# Design review: a minibinder for a bacteriocin ABC transporter ATP-binding protein

The site on this bacterial target, a bacteriocin ABC transporter ATP-binding protein, mixes aliphatic and aromatic side chains with amides, acids and bases across helices, strands and loops. The chemical problem for a 70-residue minibinder is to fit that uneven surface while compensating for the water it strips from polar groups.

Target sequence: MVVCLKNIKKAYGEKVLFENFSISIQEGEFVCITGKSGTGKSTLLNIIGLLEKPDSGEVSLFQHNNLVPNSNMARTLLKEKIGFLFQNYALVEERTVGYNLDIASIHTKMGKKEWLCRKQEVLNQLDLNVSLKEKIYKLSGGEQQRVALARVLLKDCELILADEPTGSLDIENRDIILEILQKLNQENRTIIIASHDPYVVHASQRIINLD

Starting binder: MKFSEKNFSKEVYKKLEEKAKEEGLEGVDLEDEDTLLEIMLFILSRAKGKKNRKEVEKFLDAFDDYYLKR

Predicted starting complex, target first:
């Protein structure tokens, strides 16, 4: 079991998102979290990703119990096991493709030549034919999301948390990103995706509806 | 070695922490190198189109000098 949330409570002032929420997710699952805007999809991903603490309840990841953001084990899991994708890509638009991939090098022990090869390999894996020197703002939204995916792959994480990763994409690019995520899942990565798109919901193995 | 003490103004660091708290990230330490990447990506995802872009750019300049140009 890779994710186990027990009796999660979370509220922001008068806005209650979770009262007594529990879920377990197995390694290699492809799970879609769906629901209307404001039901807590992003907050749930942040709690799973150890970026946000619930008001009460237990968070367990990778068989480590009672995880708290910023604890030693939480830091290790975020460093080594967990990767995020965001609807607006989380790229530095005024910088190059290479720069944005290099942000993932903070924890790598690779030498410069090996790292360059790794960047090229991941771009090729994603069928992304762009120069590392190209500026992000010159790329399409689909190309930008594939750069963000490349950054996640450079981290070699086991759990991918995707917050509306296709929400800003046209149908063609949505299908490309979804196919990539499905392929990563077939390679035994756990995918948890927050989406309102019926196509994404239908393509998942398991649906968690927060409505 | 603390990243923020060496490479950028405390004002920029505090602005990024305030932004993180506004988005619901509590108990987060931006000086923690182990979690810095994912927290920075989260902040970047929320900073689009507003005044926070300048603070984010200043932080990235210091990040570049400390981690990427070494």
């Amino acid at each position: 079991m890779v994710v186990c949330l027990k009796n999660i409570k979370k509220a922001y002032g008068e806005k209650v998102l979770f009262e007594n929420f529990s879920i377990s997710i197995q390694e290699g699952e492809f799970v879609c979290i769906t629901g209307k805007s404001g039901t807590g999809k992003s907050t749930l991903l942040n709690i799973i990703g150890l970026l946000e603490k619930p008001d009460s309840g237990e968070v367990s990841l990778f068989q480590h119990n009672n995880l708290v953001p910023n604890s030693n084990m939480a830091r290790t899991l975020l460093k080594e096991k967990i990767g995020f994708l965001f609807q607006n890509y989380a790229l530095v638009e005024e910088r190059t493709v290479g720069y944005n991939l290099d942000i993932a090098s903070i924890h790598t022990k690779m030498g410069k030549k090996e790292w360059l090869c790794r960047k090229q390999e991941v771009l090729n894996q994603l069928d992304l034919n762009v120069s590392l020197k190209e500026k992000i703002y010159k790329l399409s939204g689909g190309e930008q999301q594939r750069v963000a995916l490349a950054r996640v792959l450079l981290k070699d994480c086991e759990l991918i948390l995707a917050d509306e990763p296709t929400g800003s994409l046209d149908i063609e690019n949505r299908d490309i990103i979804l196919e990539i995520l499905q392929k990563l899942n077939q390679e035994n990565r756990t995918i948890i995706i927050a989406s309102h798109d019926p196509y994404v919901v239908h393509a998942s193995q398991r649906i968690i509806n927060l409505d | 070695m603390k990243f923020s003490e060496k490479n950028f103004s405390k004002e920029v660091y505090k602005k990024l922490e305030e932004k993180a708290k506004e988005e619901g990230l509590e108990g987060v330490d931006l000086e923690d190198e182990d979690t810095l990447l994912e927290i920075m990506l989260f902040i970047l995802s929320r900073a689009k189109g507003k005044k926070n872009r300048k603070e984010v750019e200043k932080f990235l300049d210091a990040f570049d000098d400390y981690y990427l140009k070494r």

All structures and binding outcomes here come from computation rather than experiment. Each variant is built on the template, the best design so far, and compared with it. The first template is the starting binder, which has no reliably predicted position on the target.

Variant 1. E33→W replaces an acid in the binder's second helix, whose contacts cannot be assigned. With this edit, the binder is predicted to bind less strongly. It still has no dependable placement, so the structure offers no explanation, and E33 stays.

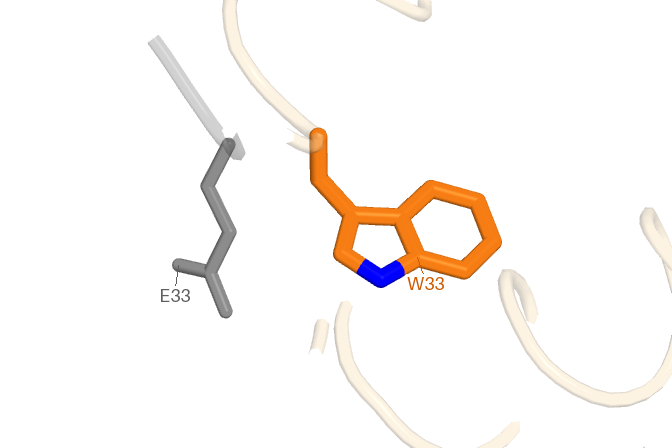
E33→W, with the old side chain gray and the new one orange; target residues, blue in other close-ups, are too distant to be drawn. The close-ups each come from a single predicted structure, whose polar contacts are dashed; a bond that most other predictions lack is treated as absent in the text.

Variant 2. Y67→R replaces a tyrosine near the end of the third helix, also without known partners. The predicted effect on affinity is beneficial, and the edit is kept. The binder now takes a defined position, with R67 lying against target D102, S105 and I106 and hydrogen-bonding to S105 and the D102 backbone. A non-aromatic side chain may fit this target helix more easily than the tyrosine ring.

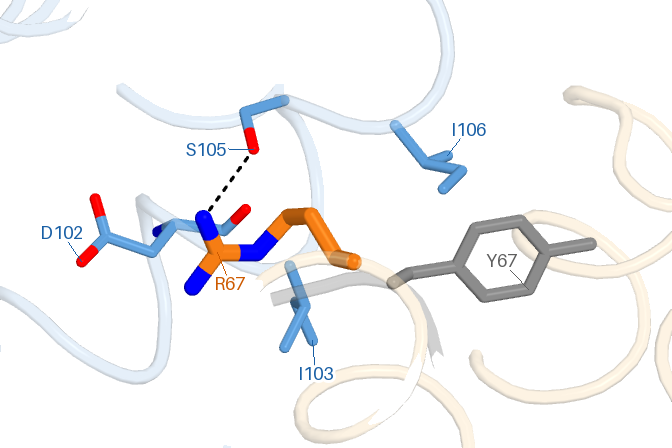
Y67→R beside target D102, I103, S105 and I106.

Variant 3. L60→N changes a third-helix leucine that only grazes target V92, Y99 and I103. If it goes ahead, the template is expected to remain by far the better binder. The variant loses its defined position. Despite its light contacts, the leucine probably supplies a nonpolar surface, for the interface or the binder's own core, that an amide cannot replace.

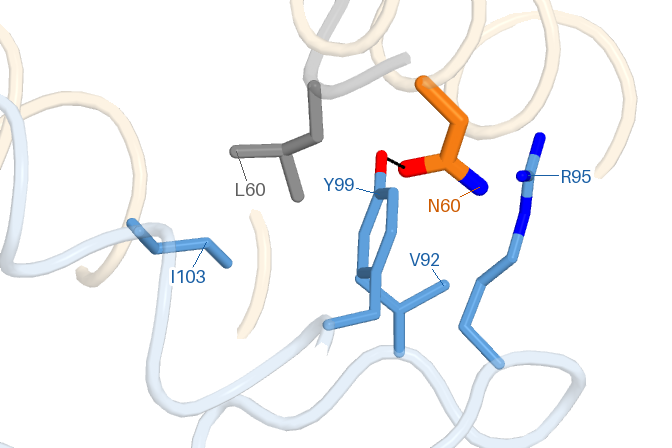
L60→N with target V92, R95, Y99 and I103.

Variant 4. D34→V/D64→H replaces two acids: second-helix D34 touches target K79 and hydrogen-bonds to H107, while third-helix D64 rests on target Y99. Where these edits are made, predicted affinity climbs, and both are carried forward. V34 meets target L78 and K79, and H64 meets Y99 and D102. Binder L25 and R53 gain contacts with target N46 and E93 respectively, while R67 loses its hydrogen bonds, suggesting they are dispensable. Better nonpolar packing or less negative charge near target D102 could explain the gain, but neither edit is isolated.

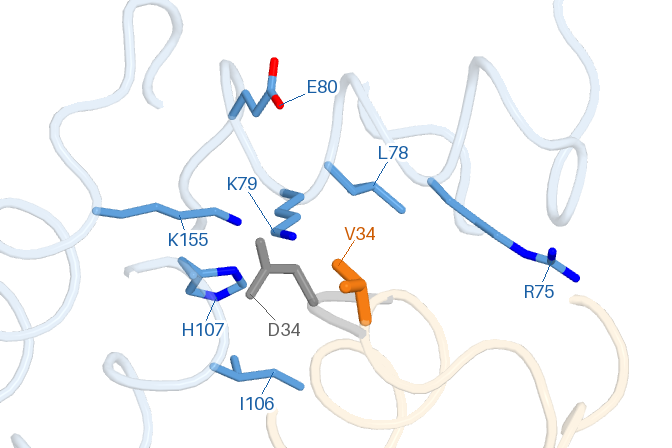
D34→V among target residues including L78, K79, I106 and H107.

Variant 5. D29→S/L60→V alters a loop residue that brushes target N70 and R75, and the leucine that skims target V92 and Y99. So edited, the binder is predicted to bind about as strongly, and the template is unchanged. S29 settles against target N70 and V60 against V92. Binder V34 reaches target I106, but E57 approaches the like-charged target E93. Position 60 seems to tolerate a smaller hydrophobe, although the edits could be offsetting each other.

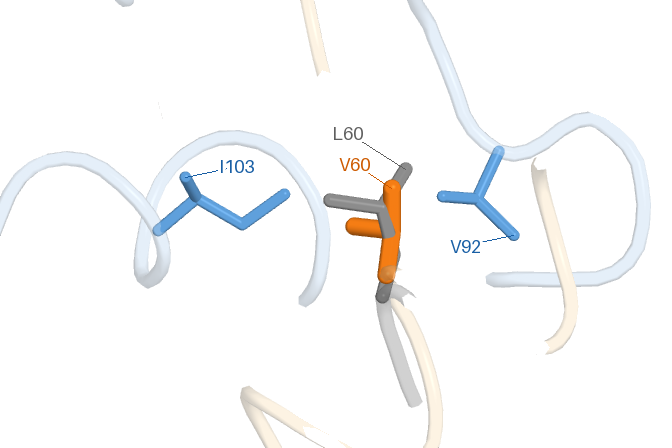
L60→V next to target V92 and I103.

Variant 6. L37→D changes a second-helix leucine seated on target I103 and I106. The expected effect on affinity is severely detrimental, so L37 stays. The aspartate touches the same isoleucines, and surrounding contacts shift, with binder L25 leaving target N46 and V34 leaving target L78. The likely cost is dehydrating a carboxylate against side chains that offer it no polar partner.

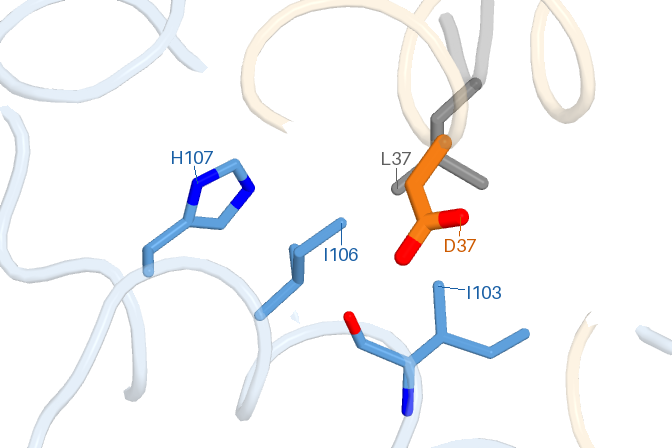
L37→D facing target I103, I106 and H107.

Variant 7. L25→R/T35→F replaces a loop leucine lying on target N46 and L51, and a second-helix threonine touching target L78. If the pair goes ahead, the template is predicted to be much the better binder. No trustworthy placement remains. Charge beside target L51 or crowding by the new ring could be responsible, and the two cannot be separated here.

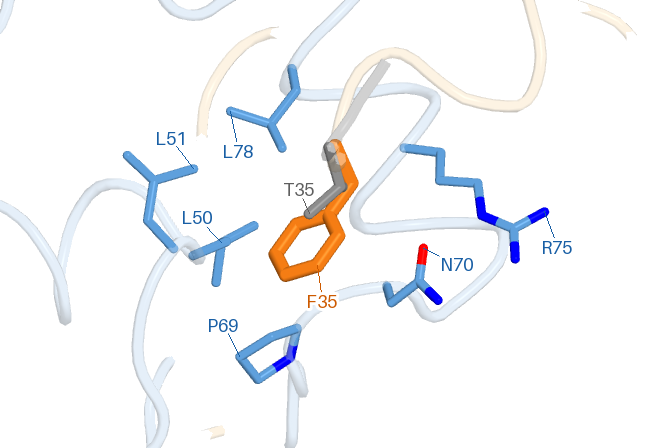
T35→F with target L50, L51, P69, N70, R75 and L78.

Variant 8. E57→L changes a third-helix glutamate in contact with target V92. With this edit, modelled affinity slips, and E57 is retained. The leucine still meets V92, and binder V34 gains target I106. However, binder R53 loses its contact with target E93 and its hydrogen bond to the target L91 backbone. The glutamate may help position R53, one helical turn away.

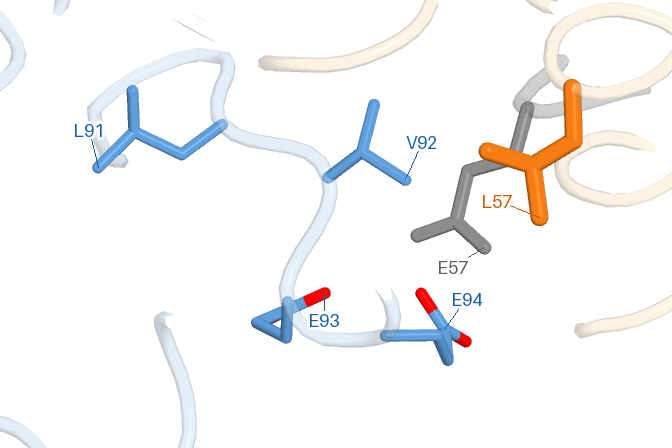
E57→L alongside target L91, V92, E93 and E94.

Variant 9. V28→L lengthens a loop residue that has no consistent target contact. Edited this way, the binder is expected to bind more strongly, and it becomes the template. L28 reaches target L51, while binder E38 leaves that residue and E57 moves near target E93. The extra reach probably lets leucine cover a hydrophobic spot that valine misses.

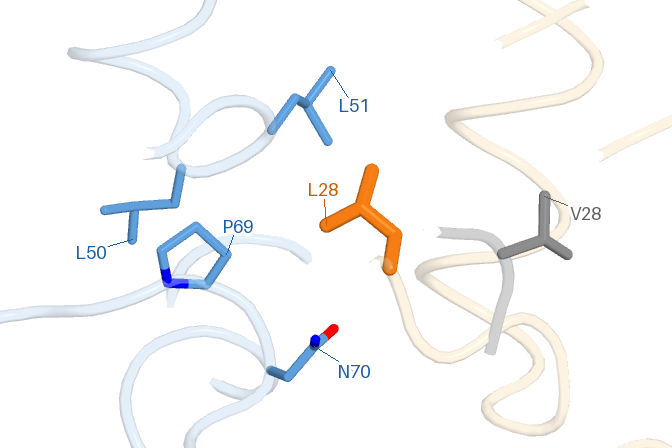
V28→L near target L50, L51, P69 and N70, with the old binder laid onto the new pose.

Variant 10. E38→P replaces a second-helix glutamate that forms a salt bridge with target K155. The computed effect on affinity is detrimental, and the edit is dropped. Proline contacts target L51 and F84, and binder D32 gains a salt bridge with target R75. These additions apparently fail to offset the lost ion pair or the strain of placing proline, which lacks a backbone amide hydrogen, within a helix.

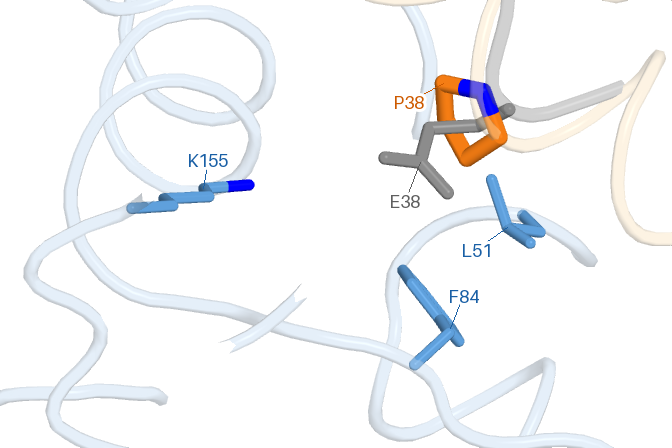
E38→P with target L51, F84 and K155.

Variant 11. L60→K changes the third-helix leucine, which now rests on target V92. If it goes ahead, the template is expected to bind far better than the variant. Lysine keeps the V92 contact but brings its positive charge close to target R151. Repulsion plausibly adds to the cost of losing a hydrophobe, consistent with the asparagine and valine results.

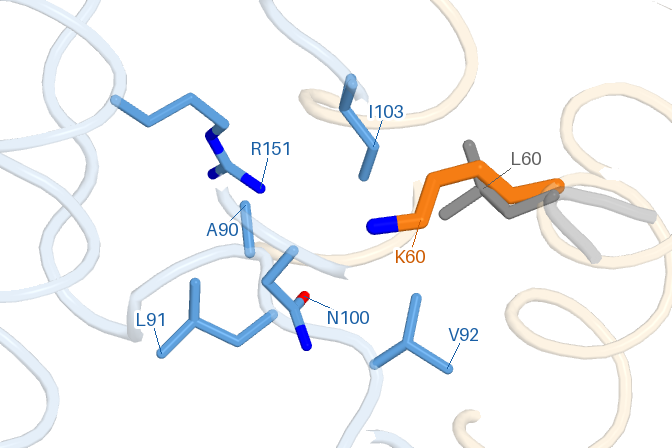
L60→K amid target residues including V92, I103 and R151.

Variant 12. L25→K replaces the loop leucine that lies across target N46, L51 and E52. Where this edit is made, predicted affinity falls, so L25 stays. Lysine retains only L51 of those partners. Binder E33, E38 and L41 gain contacts, but these seem not to make up for the leucine's broader fit.

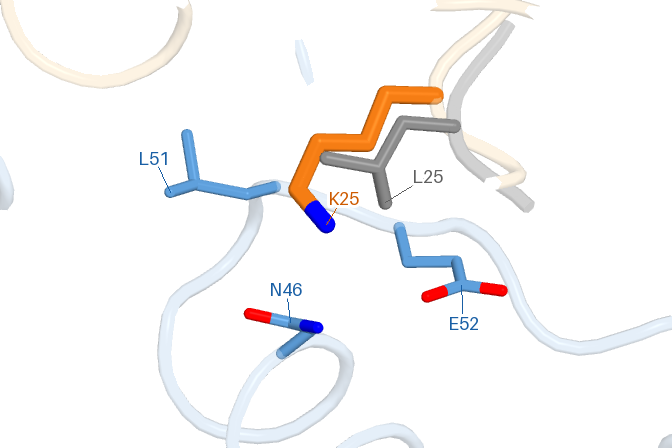
L25→K beside target N46, L51 and E52.

Variant 13. E33→V/D65→E alters two marginal contacts, one from the second helix to target I106 and one from the third to target R95. With both edits, the binder is predicted to bind far less strongly, and neither is kept. It can no longer be placed with confidence. The faint original contacts do not explain so large a loss.

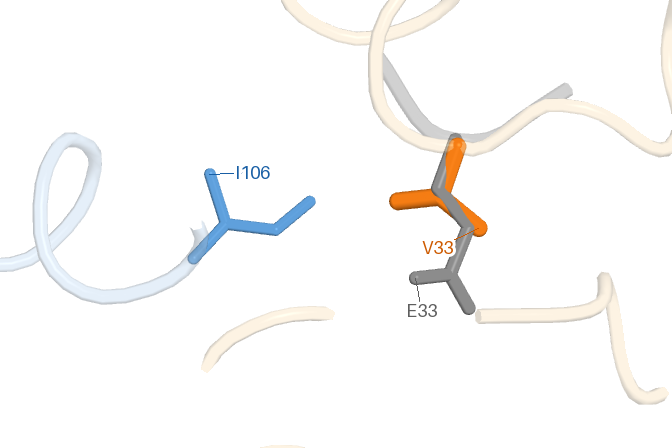
E33→V next to target I106.

Variant 14. L28→R/S45→V changes the loop leucine on target L51, and a second-helix serine that touches target F86 and makes a backbone hydrogen bond to target N88. The predicted effect on affinity is strongly detrimental, and the template stands. The variant has no reliable binding geometry. Arginine may suit the nonpolar spot poorly, or the branched valine may crowd its neighbors or weaken the helix.

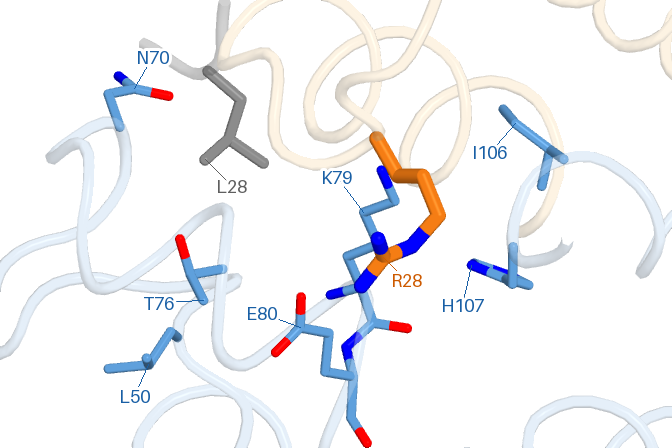
L28→R, with the variant laid onto the earlier design's pose, near target residues including L50, N70, K79 and H107.

Variant 15. E38→I/R67→I replaces the glutamate paired with target K155 and the arginine resting on target I106. If the pair goes ahead, the template is predicted to be outperformed, so both edits are adopted. I38 nestles against target L51, L78 and F84, while I67 only skirts target D102, I103, S105 and I106. Binder E33, V34 and L41 gain contacts with target I106, H107 and F86 respectively, although L37 leaves I106 and H64 leaves D102. Isoleucine at 38 plausibly covers the hydrophobic patch without proline's backbone penalty, but the gain belongs to the pair.

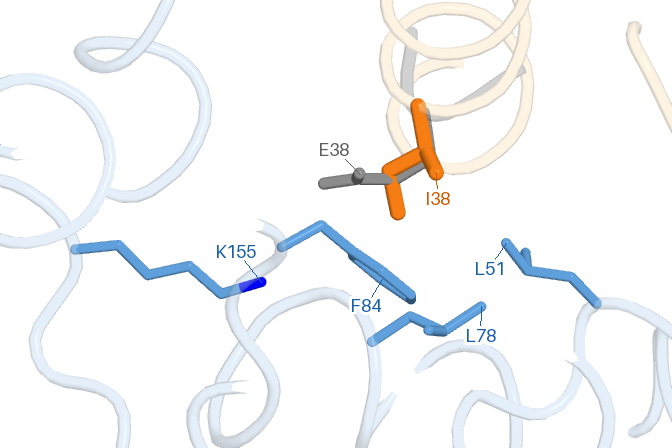
E38→I with target L51, L78, F84 and K155.

Variant 16. R46→E reverses the charge of a second-helix arginine that forms a salt bridge with target D163. With this edit, expected affinity slips, and R46 is retained. The glutamate finds no lasting partner, although binder S45 gains target A90. Losing the ion pair is the likely cause.

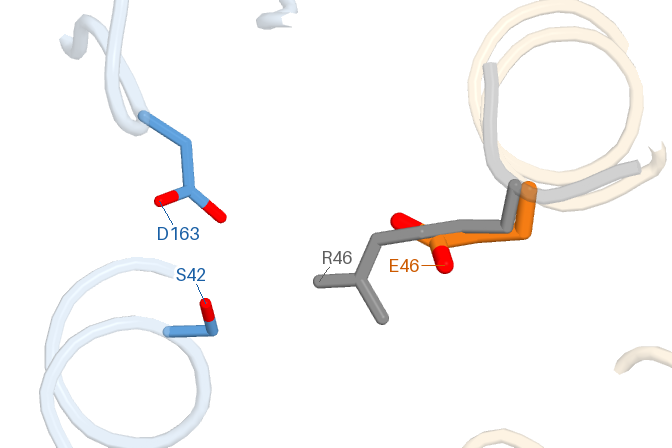
R46→E near target S42 and D163.

The best design overall is variant 15, which carries V28→L/D34→V/E38→I/D64→H/Y67→I relative to the start and is predicted to bind far better than the starting binder.

Final binder: MKFSEKNFSKEVYKKLEEKAKEEGLEGLDLEDEVTLLIIMLFILSRAKGKKNRKEVEKFLDAFHDYILKR

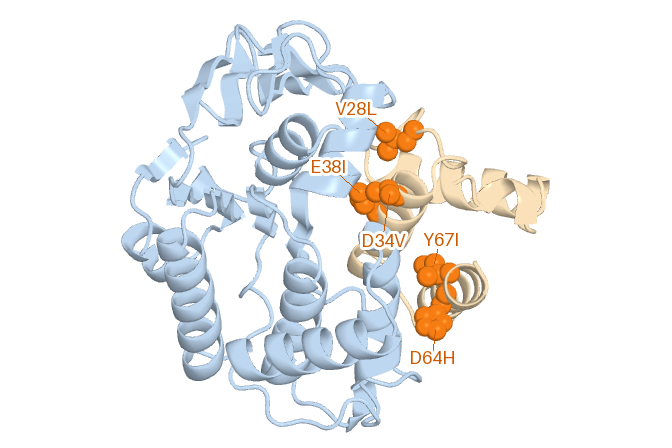
The final complex, with the target pale blue, the binder pale orange and the side chains that differ from the start as orange spheres.

The predictions favor a nonpolar center built on the binder's second helix and the loop before it. Leucines at 25 and 28 cover target L51, and L37 sits on target I103. V34 and I38, each adopted as half of a pair, meet the surface around target L78, while L41, F42 and S45 contact target F86. On the third helix, position 60 needs an aliphatic side chain beside target V92, and H64 lies on target Y99 and I103. Arginine is favored over tyrosine at 67, but the best design carries isoleucine there.

Around that center, the predictions favor keeping binder R46 opposite target D163, and glutamate rather than leucine at 57. Binder D29 and D61 also pair with target R75 and R95 respectively, though no variant isolates their value. The edits to avoid are charges at 25, 37 or 60, an amide at 60, proline at 38 and an acid at 46. Lightly contacting positions also call for care, since editing them can cost a great deal of predicted affinity.